# Side-chain replacements in a nanobody against an MmcQ/YjbR family protein

The nanobody covered a surface made largely of β-strands on its target, an MmcQ/YjbR family DNA-binding protein from Nocardioidaceae. Tryptophans lay across this surface, interspersed with polar and charged side chains.

Target sequence: MLNRVVGGGWHDRLVSPSEPLSSHQVVEMSTTLPDVLLKEGVNWTNITFKGKGFAWVNHPENRAMIKAHHDERAALLATSPEVYEAGWATNSSAWVTVHLERADADEVFELLEEGWRMTATKKAIRALDESRG

Starting nanobody: QVQLQESGGGSVQAGGSLRLSCVASGSDFRLIDADWYRQAPGKQRELVAGISSGGVQTYGDFVKGRFTISRDNAKNTVYLQMDSLKPEDTAVYYCAAVILEESGTVDDYWGHGTQVTVSS

Structure prediction before any mutation:
Amino acid sequence: MLNRVVGGGWHDRLVSPSEPLSSHQVVEMSTTLPDVLLKEGVNWTNITFKGKGFAWVNHPENRAMIKAHHDERAALLATSPEVYEAGWATNSSAWVTVHLERADADEVFELLEEGWRMTATKKAIRALDESRG
Amino acid sequence: QVQLQESGGGSVQAGGSLRLSCVASGSDFRLIDADWYRQAPGKQRELVAGISSGGVQTYGDFVKGRFTISRDNAKNTVYLQMDSLKPEDTAVYYCAAVILEESGTVDDYWGHGTQVTVSS
Repeated sequence: MLNRVVGGGWHDRLVSPSEPLSSHQVVEMSTTLPDVLLKEGVNWTNITFKGKGFAWVNHPENRAMIKAHHDERAALLATSPEVYEAGWATNSSAWVTVHLERADADEVFELLEEGWRMTATKKAIRALDESRG
Repeated sequence: QVQLQESGGGSVQAGGSLRLSCVASGSDFRLIDADWYRQAPGKQRELVAGISSGGVQTYGDFVKGRFTISRDNAKNTVYLQMDSLKPEDTAVYYCAAVILEESGTVDDYWGHGTQVTVSS
């Protein structure tokens, strides 16, 4: 299960419904995952595992694109179309676009970690799992 | 490899209009953000207009409502509609884009430029 941000700030008692999730918070969440490296553009951040991208955020539009399994992407689009829209997809990879102002922070972190798991080495995944006991 | 190609430049009299196009081509990519820049002889390159993947538009102050940026995602194409052209709009116009590749890598790409000449 995903860990809460240090200080417990995004646990359900500390995450206010009136404070929408921001793209900067998504970048901050992503850095809690091992070996995340950020590549910065003028108005965007590419979130990578050692240079291999699994998420991208657009700061002015407060939107993210996150790598996802095809089945999970399809489920998100079907159940929460006001939050998620189709991103880019090929036979081998898929991305979901997230309107962060409408998104649940815990759900976005789960998506970020799954994207990381799709991109990280098996060794890094095992190390993360072991660190959580 | 992704390539950007501008078109639609040319010569026009003051008060006229031109429509620039920028087509991104390649395999397994997505056009995220796109911008038009311009550079006149002896001047610094300057932002004319930008458009995000979600359609958010920005414009340089000198544009003053005369230009409109738009995009057609199905064609991987970005447009600049230029109306009420003035001689000071004479410049080479460049397309720039932020591209997401299959690997998840994001980077900036530039076109070769297209000349716009406005005569009085």

Residues were numbered sequentially along each chain, not by an antibody scheme. All structures were computed, and the effect of each replacement was inferred from the predicted interface rather than measured.

Of the binder's three recognition loops, CDR3 initially made most of the contacts, reaching target Lys39, Trp44, Asn46, Trp56, Trp88, Ser92 and Trp95. CDR1 rested on target Trp56 and Trp88, and CDR2 on target Glu61. Each variant was built on and compared with the template, meaning the best design up to that point.

## Glycine in place of Asp33 and Ser52

This pair of replacements, in CDR1 and CDR2, ranked worse. Asp33 had only grazed the target, but Ser52 had hydrogen-bonded to target Glu61, which glycine merely brushed. The binder shifted and, despite new contacts with target Asn43 and Pro60, its Val106 lost hold of target Lys39 and Trp44. Two glycines may have loosened the loops.

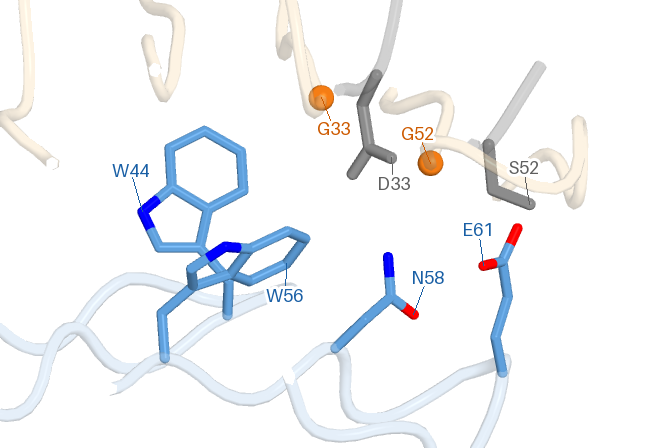
Glycine in place of Asp33 and Ser52, with target Trp44, Trp56, Asn58 and Glu61; close-ups show old side chains in gray, new ones in orange and target residues in blue. Here and below, any dashes link polar atoms that lie close in one sampled model; the discussion ignores those that don't recur across predictions.

## Phenylalanine in place of Asp108

Phenylalanine at this CDR3 position was predicted to be damaging. Its ring packed against target Trp44, which aspartate had scarcely reached. However, the binder moved, and Val106 lost its backbone hydrogen bond to target Lys39 and its packing against Trp44 and Asn46. The aromatic contact apparently did not repay that loss.

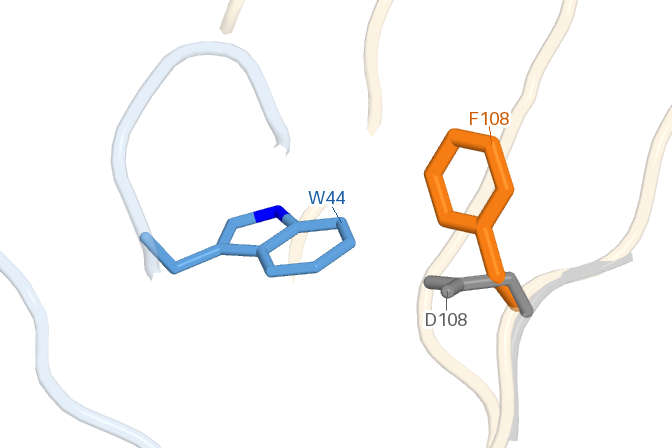
Phenylalanine in place of Asp108 near target Trp44, with the old binder overlaid on the new pose.

## Phenylalanine in place of Leu100, proline in place of Val106

The double CDR3 variant came out behind in the prediction. Phe100 kept leucine's contacts with target Trp88 and Trp95 and added Met65. Val106 had packed against target Trp44, Asn46 and Trp56, with backbone hydrogen bonds to Lys39 and Asn46. In the shifted pose, Pro106 packed only against target Trp95. Proline lacks a backbone NH and restricts the chain, which may have contributed.

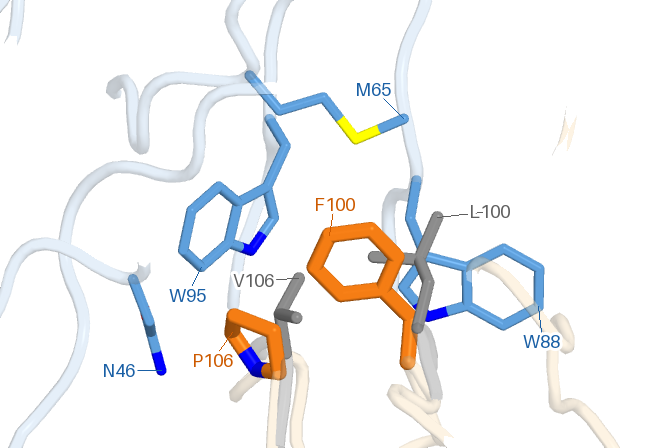
Phenylalanine in place of Leu100 and proline in place of Val106, with target Asn46, Met65, Trp88 and Trp95 and the old binder overlaid on the new pose.

## Proline in place of Ser52, asparagine in place of Gly104

This variant ranked far worse. In the template, Ser52 hydrogen-bonded to target Glu61, and the backbone of Gly104, in CDR3, to target Asn46. The variant could not be placed reliably, so its contacts offered no explanation.

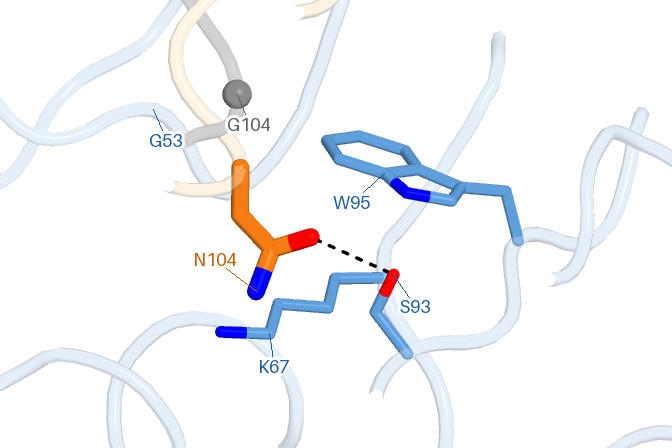
Asparagine in place of Gly104, with target Gly53, Lys67, Ser93 and Trp95.

## Proline in place of Ser53

Proline was predicted to be tolerated at this CDR2 position, though the template was kept. Light contact with target Glu61 and Arg63 gave way to equally light contact with Met65, Ala86 and Gly87, suggesting a peripheral site.

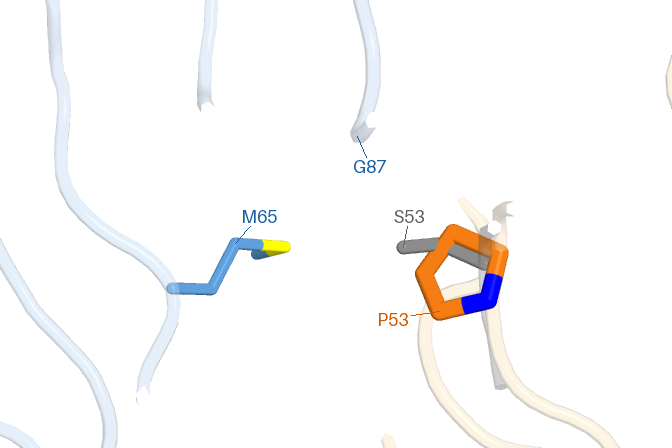
Proline in place of Ser53 near target Met65 and Gly87, with the old binder overlaid on the new pose.

## Aspartate in place of Ser103, asparagine in place of Asp107

These CDR3 replacements ranked better and entered the template. Ser103 had only skimmed target Lys52 and Gly53, whereas Asp103 formed a backbone-to-backbone hydrogen bond with Gly53. Asn107 held target Lys39 by a hydrogen bond instead of a salt bridge, and binder Val98 gained packing against target Trp56. The loop may have become better seated, although neither replacement could be credited alone.

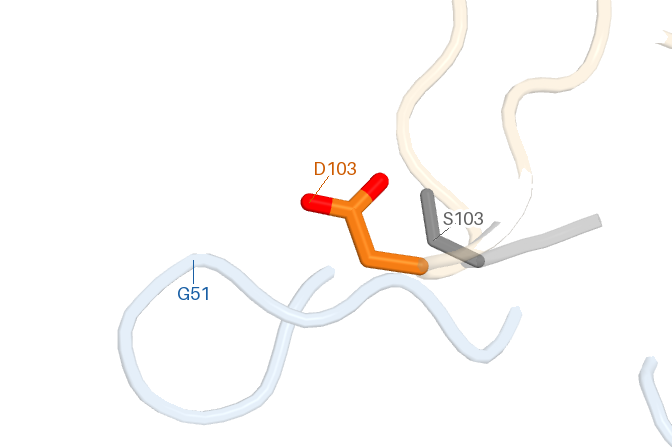
Aspartate in place of Ser103, with target Gly51.

## Tyrosine in place of Ser52, alanine in place of Asp103

The ranking hardly moved, and neither replacement was adopted. Ser52 by now only grazed target Glu85, while tyrosine packed against target Arg63. Ala103 preserved the backbone bond to target Gly53, so that bond did not require a carboxylate.

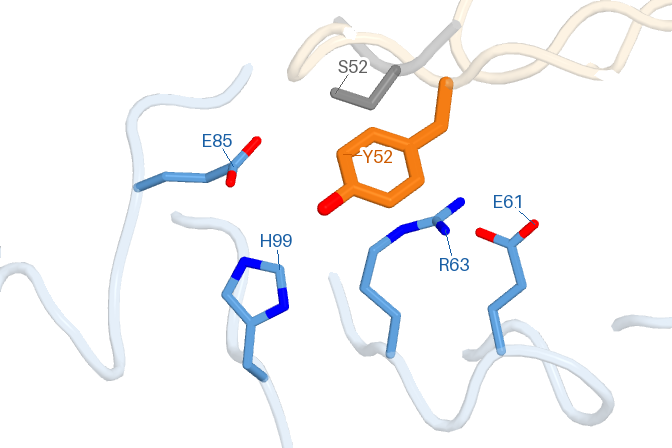
Tyrosine in place of Ser52, with target Glu61, Arg63, Glu85 and His99.

## Alanine in place of Gly55, threonine in place of Val106

Together these were predicted to be severely damaging. Position 55, in CDR2, had no consistent target contact in either form. Thr106 still bonded to target Lys39 and Asn46 but no longer packed against Trp44 or Trp56. The pose shifted, and binder Asp103 and Asn107 lost their hydrogen bonds. Threonine swaps a methyl of valine for a hydroxyl, plausibly a poor match for the tryptophan rings, though alanine's share was unresolved.

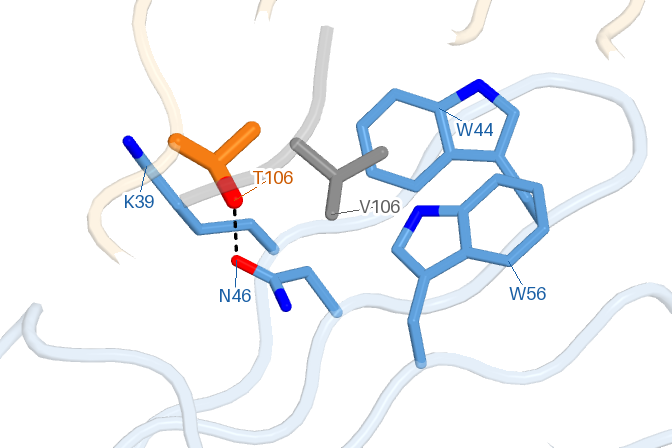
Threonine in place of Val106, with target Lys39, Trp44, Asn46 and Trp56.

## Proline in place of Val106, aspartate in place of Asn107

This combination ranked worse. Pro106 kept valine's packing but lost both backbone hydrogen bonds, while Asp107 restored the salt bridge to target Lys39. The binder moved, gaining CDR3 backbone bonds to target Trp88 and Trp95 but pulling its Ile32 and Val98 off target Trp56. Hydrophobic packing at position 106 appeared insufficient on its own.

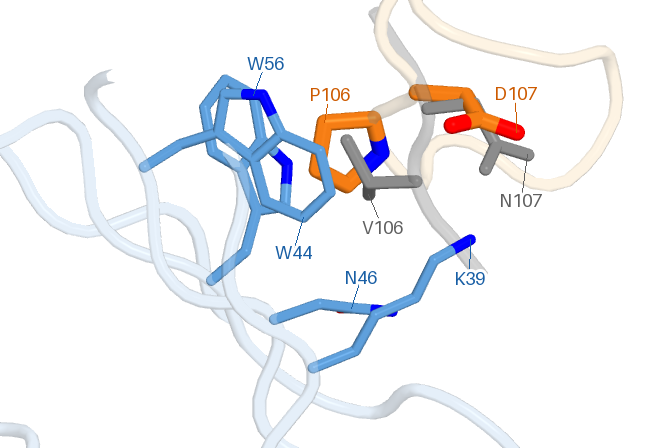
Proline in place of Val106 and aspartate in place of Asn107, with target Lys39, Trp44, Asn46 and Trp56.

## Tyrosine in place of Leu100, serine in place of Gly104

The prediction put this variant far behind. Leu100 had packed against target Trp95, and Gly104 had bonded to target Asn46. No dependable pose emerged to show what the new residues did.

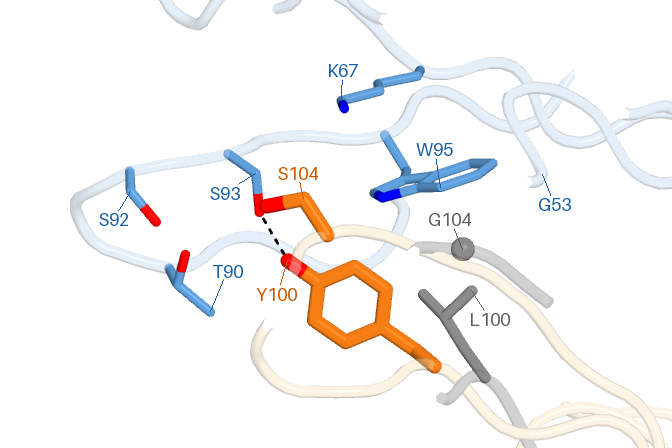
Tyrosine in place of Leu100 and serine in place of Gly104, with target Gly53, Lys67, Thr90, Ser92, Ser93 and Trp95.

## Isoleucine in place of Val56

Isoleucine at this CDR2 position ranked worse. Valine had just reached target Glu85; isoleucine packed against target Glu61, to which binder Gly54 also formed a backbone bond. The accompanying shift separated binder Ile32, Val98 and Asp108 from target Met65, Trp56 and Trp44, respectively. A gain at the edge seemed to cost more valuable central packing.

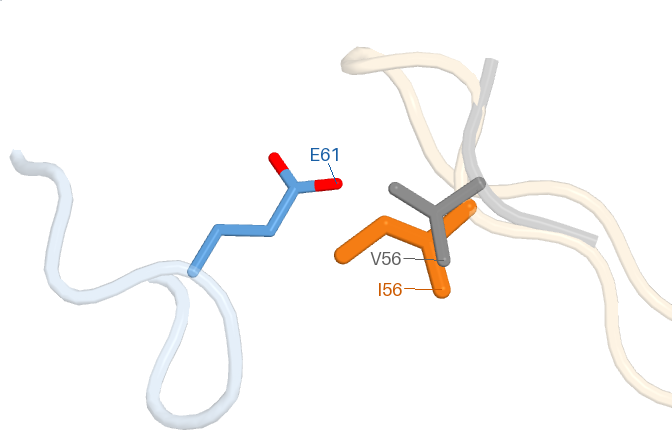
Isoleucine in place of Val56 near target Glu61, with the old binder overlaid on the new pose.

## Lysine in place of Gly55, valine in place of Thr105

This pair was predicted to be advantageous and joined the template. Lys55, like glycine, made no lasting target contact. Val105, in CDR3, lightly touched target Lys39, Asn46 and Gly51, much as threonine had. The contacts did not explain the gain.

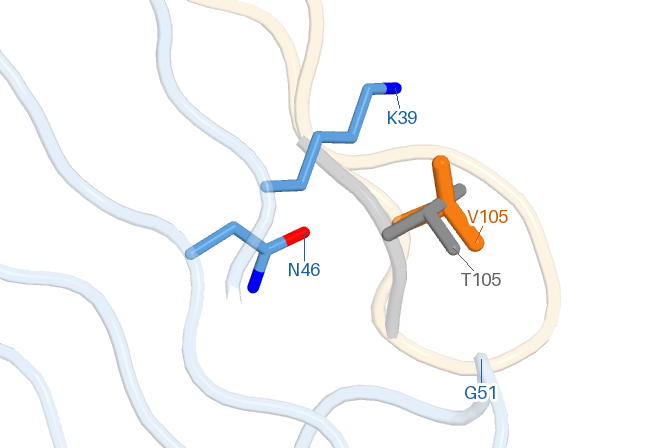
Valine in place of Thr105, with target Lys39, Asn46 and Gly51.

## Threonine in place of Ser52

Threonine came out level with the template and was not retained. Both side chains only brushed target Arg63, so the added methyl presumably had little to act on.

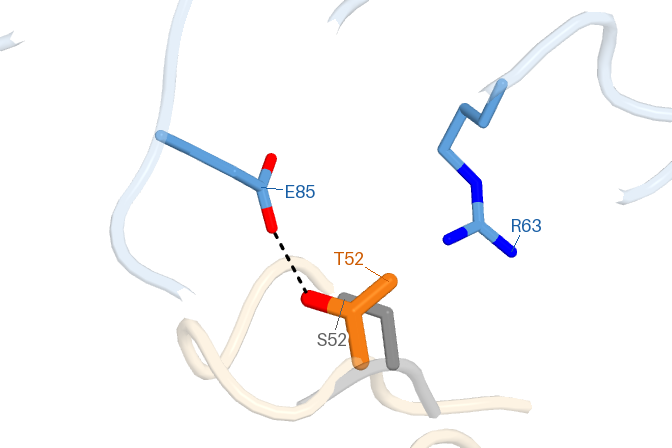
Threonine in place of Ser52, with target Arg63 and Glu85.

## Phenylalanine in place of Arg30, leucine in place of Val106

These replacements were predicted to be tolerated but were not carried forward. Phe30, in CDR1, packed against target Trp88 as arginine had. Leu106 reproduced valine's packing and both backbone bonds, consistent with a preference for an aliphatic side chain on an ordinary backbone. Binder Val105 gained packing against target Lys39, while Val98 lost it against target Trp56.

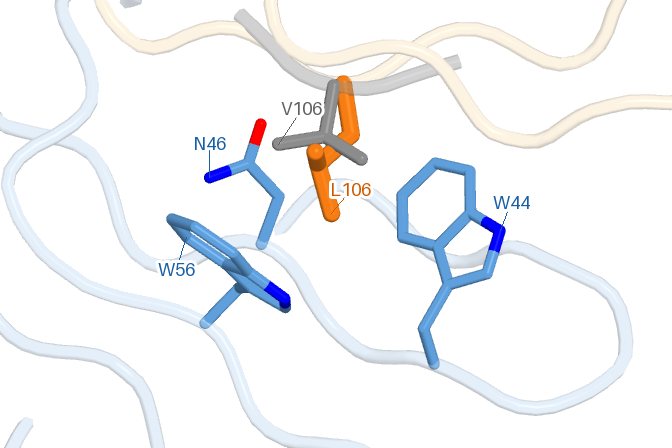
Leucine in place of Val106, with target Trp44, Asn46 and Trp56.

## Phenylalanine in place of Gly104

This single replacement ranked worse. The ring packed against target Gly53, Trp88 and Trp95, but glycine's backbone bond to target Asn46 disappeared. Glycine can adopt backbone angles unfavorable to other residues, and the bond may have depended on this.

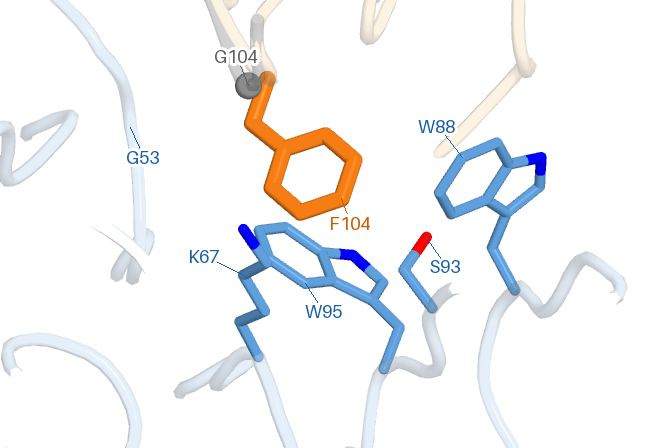
Phenylalanine in place of Gly104, with target Gly53, Lys67, Trp88, Ser93 and Trp95.

## Tyrosine in place of Arg30

Tyrosine came out ahead in the prediction and was added to the template. Arginine had packed against target Trp88 alone, whereas tyrosine also covered Met65 and Gly87. This broader fit probably accounted for the gain. The earlier phenylalanine, tested alongside Leu106, had not made the extra contacts.

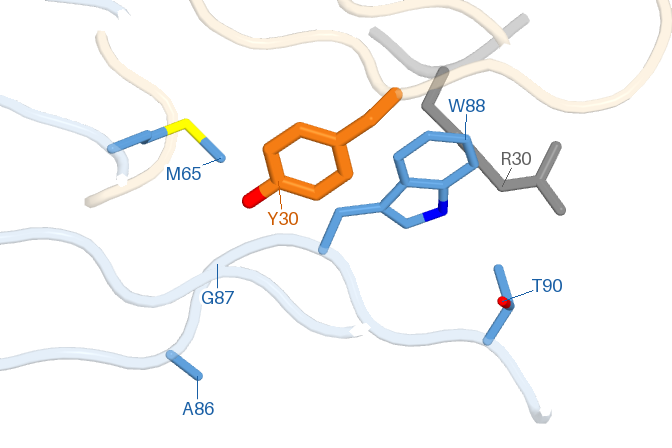
Tyrosine in place of Arg30, with target Met65, Ala86, Gly87, Trp88 and Thr90.

## Serine in place of Gly104

On its own, serine was predicted to be highly damaging. It packed against target Gly53 and Trp95 and hydrogen-bonded to Lys67, but lost the backbone bond to Asn46. Binder Tyr30 and Asp108 also lost packing against target Gly87 and Val42, respectively. That so small a residue failed suggested a requirement for glycine's backbone freedom rather than a simple limit on size.

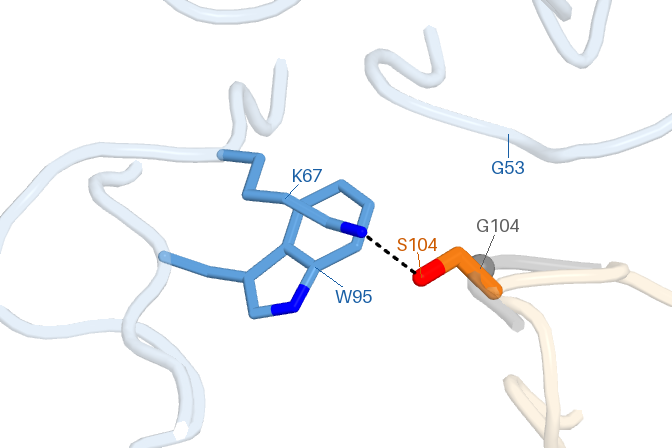
Serine in place of Gly104, with target Gly53, Lys67 and Trp95.

## The resulting design

The best design carried Tyr30, Lys55, Asp103, Val105 and Asn107. It ranked far better than the starting nanobody, and its interface was predicted with confidence.

Final sequence: QVQLQESGGGSVQAGGSLRLSCVASGSDFYLIDADWYRQAPGKQRELVAGISSGKVQTYGDFVKGRFTISRDNAKNTVYLQMDSLKPEDTAVYYCAAVILEEDGVVNDYWGHGTQVTVSS

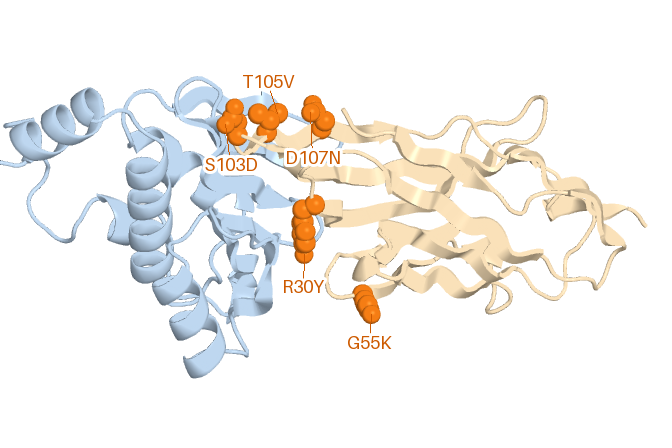
The final complex, with the target in pale blue, the binder in pale orange and side chains that differ from the start as orange spheres.

## What the predictions favored for this target

The predictions favored a CDR3 held by its backbone, with binder position 103 bonded to target Gly53, Gly104 to target Asn46, and position 106 to target Lys39 and Asn46. Position 104 called for glycine, and 106 for valine or leucine against target Trp44 and Trp56. Neutral Asn107 sufficed to engage target Lys39.

Nonpolar side chains covered the target's tryptophans: binder Val98 on Trp44 and Trp56, Ile32 on Trp56 and Met65, and Leu100 on Trp88 and Trp95. Tyrosine was favored at position 30, across target Met65, Gly87 and Trp88. Two binder aspartates completed the modelled interface, Asp33 bonding to target Asn58 and Arg63 despite the nearby like charge of Glu61, and Asp108 to target Val42 and Trp44. Binder positions 52 and 53 accepted some variation without gain.

The predictions disfavored every variant that replaced Gly104 or put proline or threonine at 106. They also argued against added bulk, such as Ile56 or Phe108, that won a local contact while shifting the binder off its central ones.